A methionine on a helix of the Bacillota anti-sigma factor antagonist sat at the centre of the site covered by this nanobody. All structures here were computed, and every effect on binding was predicted from them rather than measured.

Target: MEMEYQVKGPYLIIQVGRELDHHQAEHIRQVLERIGRERDIRNIIFDFTKTTFMDSSGVGMLISRYRDLSMCGGTVCAAGVCPAVEKLFYVSGLHKIIRVYSEVEDVFNGQK

Starting nanobody: QVQLVESGGGLVQAGGSLRLSCTASGRTISDYIMAWFRQAPGKERDRVSAISKDGDVTWYHDSVKGRFTISRDNAKNTVYLQMNSLKPEDTAVYYCAAFSIEDLLLGGSAYYWGQGTQVTVSS

Predicted structure:
């Protein structure tokens, strides 16, 4: 029912589950739709610290979120991505559109 | 790859209206999110409005919301910006832009830009 998320400054931080698959991607879409009814979503941080797997549904979901936020010039970034998932970011080209940080706090400090 | 040509700019008195058009060639705009930007003298280029590939989602900068309307006609390969209740602050060069995630992922540019069209709103 509820996924972990928090609002910090201009950012919406979404805790991604252990596996970013079709079910998780749809759940994130639904949560973002609900939050969007109450506030403008301009900047999203996907927290991957618990995530060990991502498939093509996850890649597609991330591209879709980037596309949506590009409408308003907003941002999508990722934090805490493990090596296996980071390799998928590279192979899929996600690294060209989604900045990856070591941890969520690095986004706030402007660290790359 | 895609070439964009804006038209419809000009001089208009405050409170007036203009309709900008942006016609694409080389590729169909159905593959692109389309946007309008503007740049006033001495300012950075700002996003004004955007419209999704199929036209079902639009976005407007707060300074133009309620006064400007973006639309697209994929069959004519054209995107429009209807500008009503124009203010002197709207004076700028207006740029049409096409955005493709697919092109960016293939090593190309994120944005393709038109040459711009001048809009001048006099008091």

Numbered sequentially along each chain, that methionine was target M71, and binder I33, A50 and W59 surrounded it. Framework R47 hydrogen-bonded to the backbone of target S70, while CDR3 lay across target I63, Y66, R67 and I97.

## Step 1: positions 52, 58 and 99

S52Y, T58K and F99L ranked far worse than the starting design, leaving no reliable pose. Binder F99 had rested against target Y66 and S70, while S52 and T58 grazed target M71. Losing the ring or crowding the methionine may have been responsible.

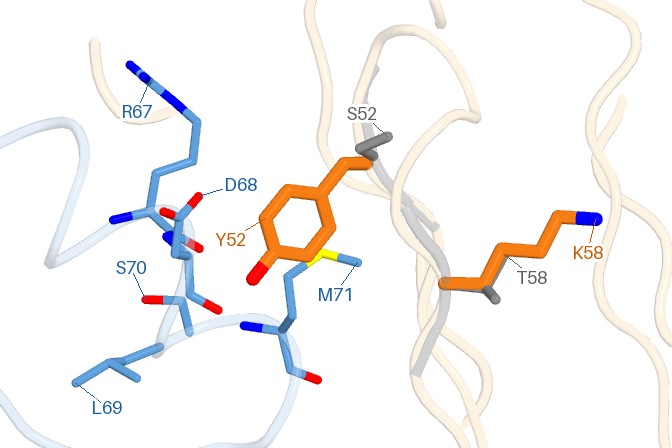
S52Y and T58K overlaid on the parent's pose near target R67 and M71, with old side chains gray, new ones orange and target residues blue. Here and below, any dashes link polar atoms that lie close in one sampled model; the text goes by what most predictions agree on, which may be fewer bonds.

## Step 2: positions 33, 51 and 107

I33F, I51V and G107S also scored far below the starting design and could not be placed confidently. Of these binder positions, only I33 had made substantial contact, against target R67 and M71, where phenylalanine was perhaps too bulky.

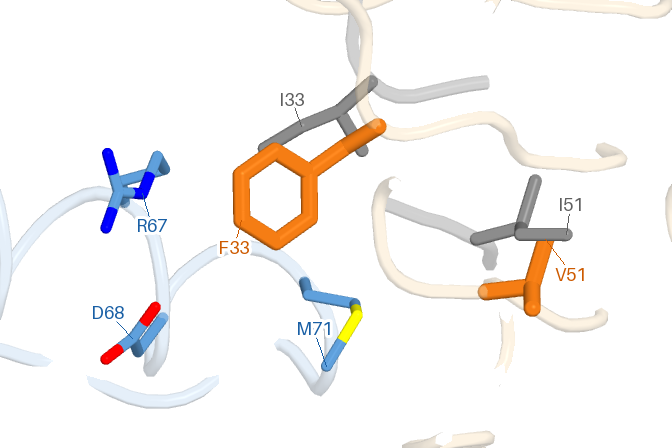
I33F and I51V beside target R67, D68 and M71.

## Step 3: positions 53, 57, 104 and 106

With K53E, V57D, L104D and L106R, the nanobody was predicted to bind far more tightly, and it became the parent. Binder K53 had held a positive charge beside target R67; E53 replaced that likely repulsion with a salt bridge, and D57 lay at the arginine's edge.

In CDR3, D104 traded packing on target I97 for packing and hydrogen bonding with target Y66. Binder R106 took over L105's backbone hydrogen bond to target K96, and L105 replaced I101 against target I63. The charge reversal offered the simplest explanation, though it was not tested alone.

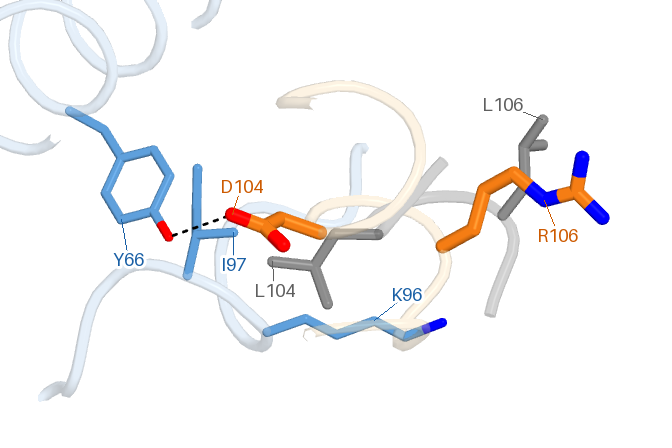
L104D and L106R with target Y66, K96 and I97.

## Step 4: positions 52, 53, 99 and 105

S52Y, E53I, F99Y and L105G heavily underperformed the new parent in silico, with no dependable pose. Isoleucine could not keep the salt bridge to target R67, and glycine had no side chain to cover target I63, G93 and I97. Either loss could have mattered.

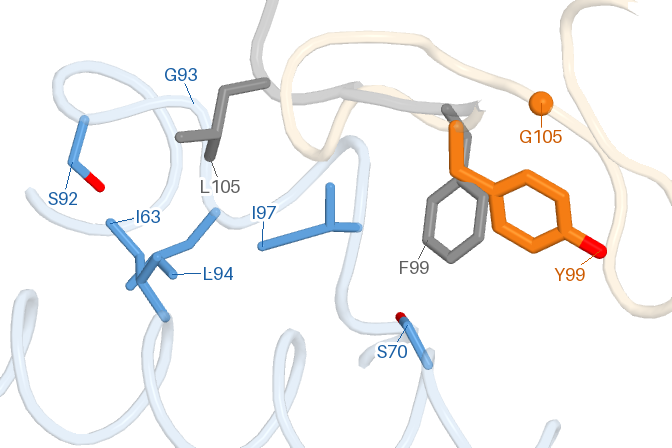
L105G and F99Y overlaid on the parent's pose near target I63, S70, G93 and I97.

## Step 5: positions 32, 99 and 111

The predicted effect of Y32F, F99Y and Y111T was negative. Where binder F99 had leaned on target S70, Y99 packed against target Y66 and hydrogen-bonded to it, while binder D104 shifted its packing from that tyrosine to target I97. Neither F32 nor T111 held a steady contact, and the cause of the drop remained unclear.

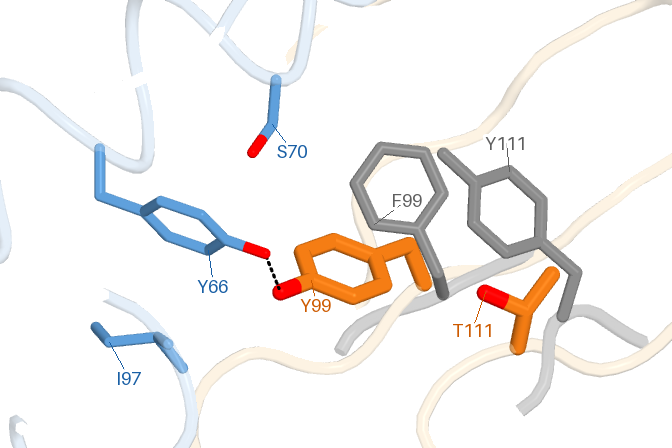
F99Y and Y111T with target Y66, S70 and I97.

## Step 6: positions 99, 107 and 111

F99Y, G107S and Y111T scored above the parent and were carried forward. This time binder Y99 stayed against target S70, hydrogen-bonding to its side chain and backbone as a phenylalanine ring could not. Binder S52 settled onto target M71, and D104 stopped packing against target Y66 but kept its hydrogen bond.

F99Y and Y111T had also appeared in step 5, so the difference lay in adding G107S, keeping Y32, or both. Binder S107 only brushed target K96, suggesting an indirect effect, perhaps on loop shape.

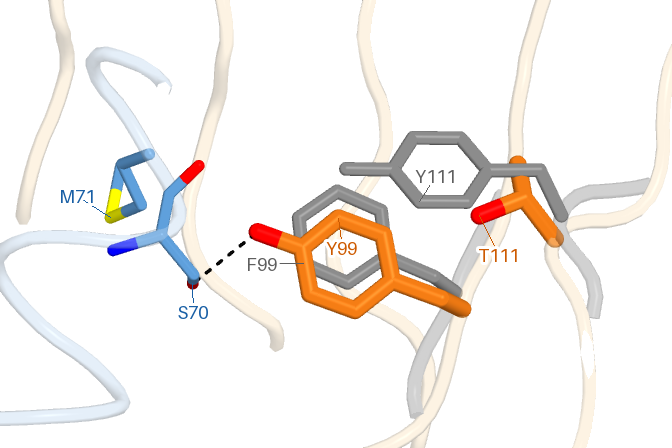
F99Y and Y111T with target S70 and M71.

## Step 7: positions 32, 51 and 103

Y32F, I51L and D103A ranked worse than this parent. None did more than graze the target, yet binder D57 lost its packing on target M71, and Y99 its hydrogen bond to the side chain of target S70. The substituted residues may have helped position the contacting ones.

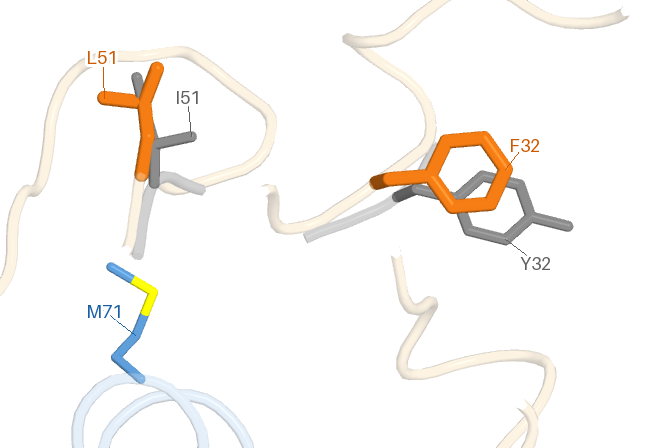
I51L and Y32F shown with target M71.

## Step 8: positions 53, 99 and 107

E53L, Y99F and S107T gave a variant predicted to bind far more weakly, and its placement was uncertain. It lacked both the carboxylate that had paired with target R67 and the hydroxyl directed at target S70, a plausible reason for the fall.

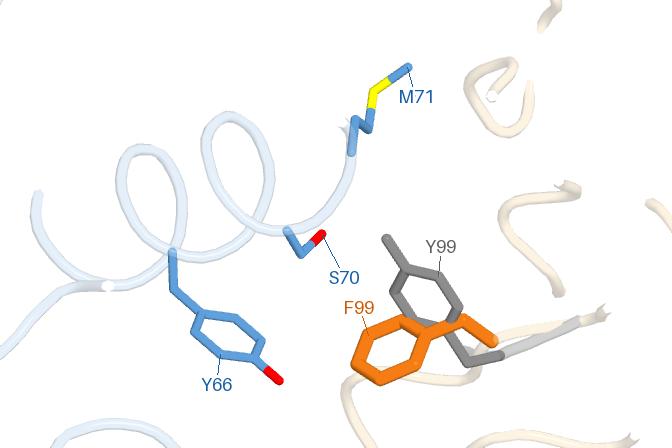
Y99F overlaid on the parent's pose near target Y66, S70 and M71.

## Step 9: positions 53, 57 and 107

The reversions E53K, D57V and S107G scored far below the parent, and no convincing pose emerged. In the parent, binder D57 had joined E53 in salt-bridging target R67. Removing both acids and restoring a like charge probably hurt, although the starting design had found a pose with these same residues.

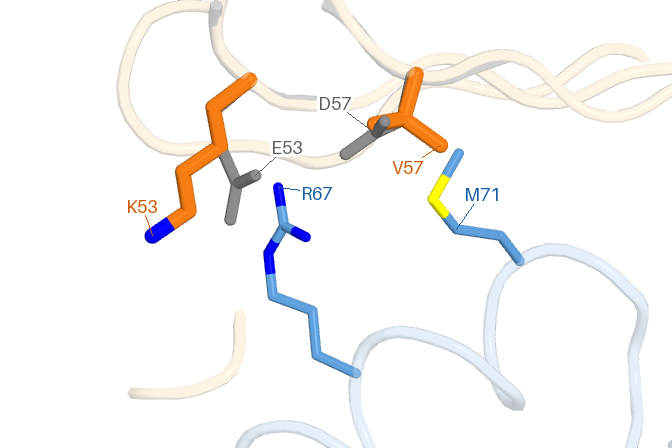
D57V and E53K overlaid on the parent's pose beside target R67 and M71.

## Step 10: positions 33, 51, 99 and 101

I33S, I51W, Y99F and I101V had a large negative predicted effect, and the pose was unresolved. Smaller side chains presumably thinned the packing of binder I33 on target M71 and of I101 on target Y66 and R67. The missing hydroxyl and bulky tryptophan were also suspects.

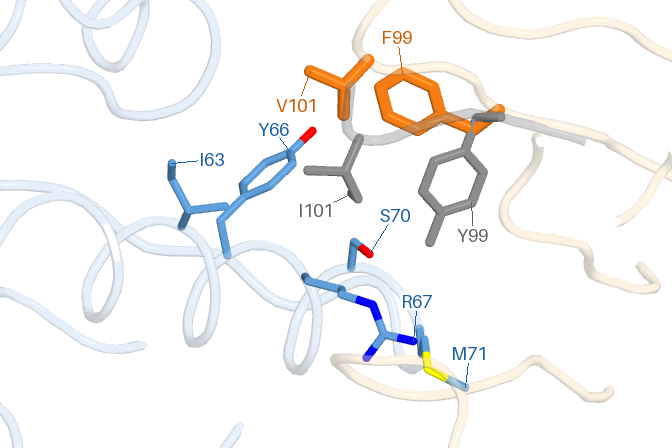
Y99F and I101V overlaid on the parent's pose near target Y66, R67 and S70.

## Step 11: positions 52, 107 and 108

S52L, S107R and G108E ranked far worse, without a trustworthy pose. Binder S52 had fitted against target M71, possibly leaving no room for leucine. The other substitutions put long, charged side chains where small ones had skimmed target K96.

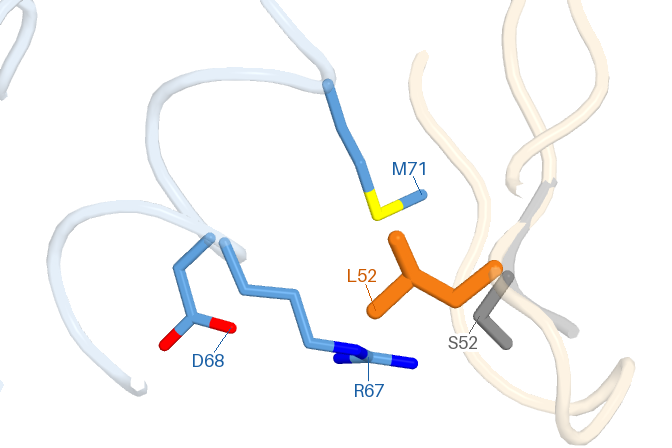
S52L overlaid on the parent's pose beside target R67, D68 and M71.

## Step 12: positions 50, 52, 99 and 105

In silico, A50V, S52R, Y99E and L105M underperformed by a wide margin, and the complex was poorly defined. Binder A50 and S52 had both touched target M71, so enlarging them may have crowded it. The tyrosine at target S70 and the leucine over target I63 and I97 were replaced too, obscuring the cause.

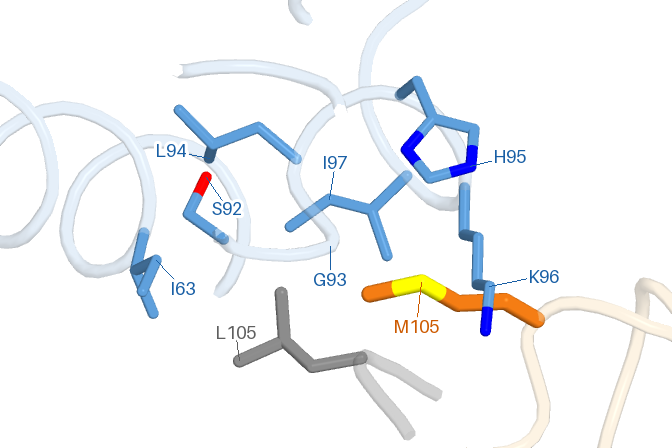
L105M overlaid on the parent's pose among target I63, G93 and I97.

## Step 13: positions 33, 51 and 105

Far weaker binding was predicted for I33A, I51T and L105I, with no settled pose. Alanine offered target M71 less surface. Isoleucine kept position 105 hydrophobic, but its branch nearer the backbone may have fitted target I63, G93 and I97 less well.

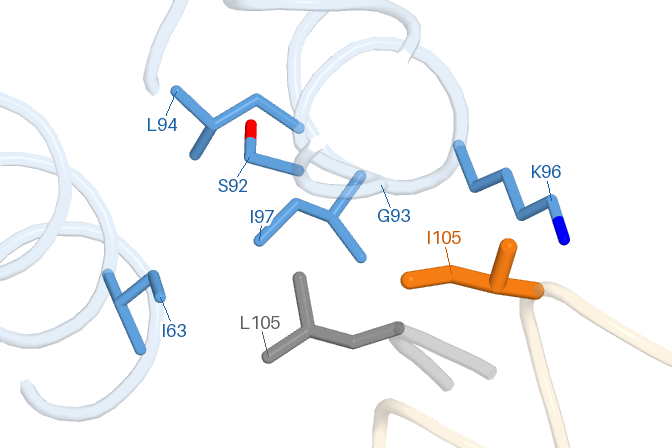
L105I overlaid on the parent's pose among target I63, G93 and I97.

## Step 14: positions 51, 57, 104 and 105

I51F, D57N, D104H and L105N scored far below the parent and could not be positioned reliably. Binder N57 lacked the charge that had paired with target R67, H104 replaced the aspartate bonded to target Y66, and N105 offered a polar amide to a hydrophobic patch. Any of these might have contributed.

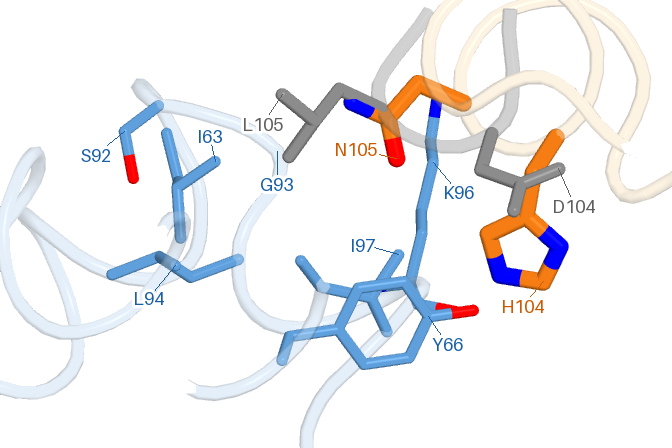
L105N and D104H overlaid on the parent's pose near target I63, Y66 and I97.

## Step 15: positions 53, 99, 104 and 106

For E53I, Y99M, D104L and R106L, the predicted effect was strongly negative, and the pose was doubtful. Hydrophobic side chains replaced the polar partners of target R67, S70 and Y66, which probably explained much of it. R106L was harder to judge, since the bond to target K96 had involved backbone.

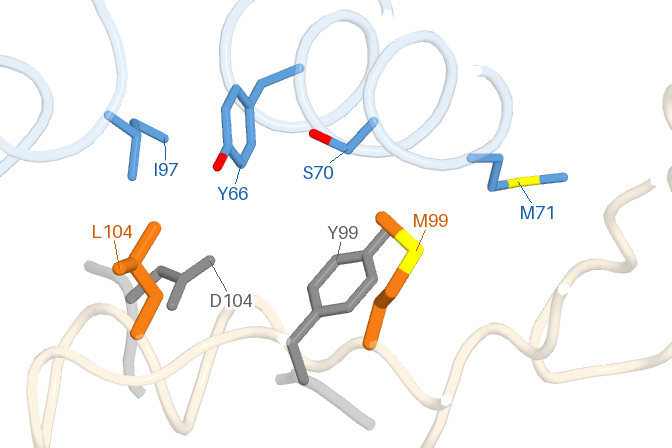
Y99M and D104L with target Y66, S70, M71 and I97.

## Step 16: positions 99, 106 and 108

Y99H, R106E and G108Y ranked worse than the parent. Binder H99 scarcely reached target S70, probably being too short to reproduce tyrosine's hydrogen bonds. E106 formed no salt bridge with target K96, and the backbone bond to that lysine passed back to binder L105. Y108 found no lasting contact.

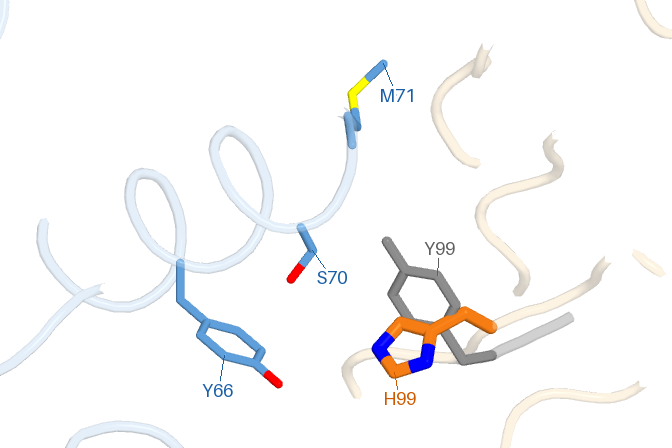
Y99H with target Y66, S70 and M71.

## The resulting design

The best design came from step 6 and carried K53E, V57D, F99Y, L104D, L106R, G107S and Y111T. It ranked far better than the start, with a moderately confident predicted interface.

Final nanobody: QVQLVESGGGLVQAGGSLRLSCTASGRTISDYIMAWFRQAPGKERDRVSAISEDGDDTWYHDSVKGRFTISRDNAKNTVYLQMNSLKPEDTAVYYCAAYSIEDDLRSGSATYWGQGTQVTVSS

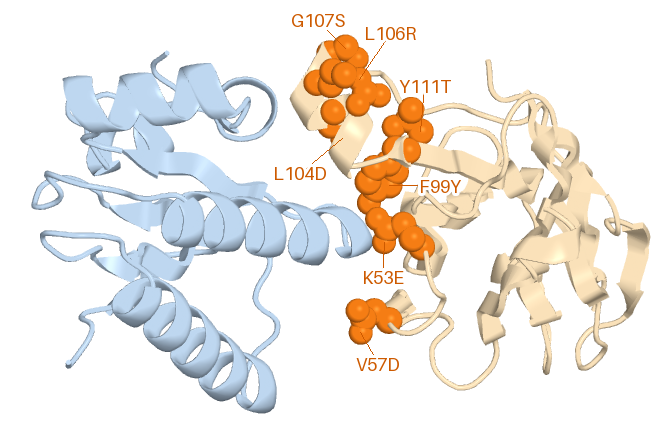
The whole final complex, with the target pale blue, the binder pale orange and side chains that differ from the start as orange spheres.

Because substitutions came in groups, the preferences of individual positions remained inferences. The predictions favored acids at binder 53 and 57 facing target R67, and binder I33 and W59 with small residues at 50 and 52 around target M71. They also favored binder R47 and Y99 hydrogen-bonded to target S70, the tyrosine accompanied by binder Y32 and S107. Further along CDR3, the preferred design had I101 and D104 against target Y66, L105 over target I63, G93 and I97, and a backbone bond to target K96. The combinations to avoid were those that removed the acids, enlarged 50 or 52, or replaced I33, Y99 or L105.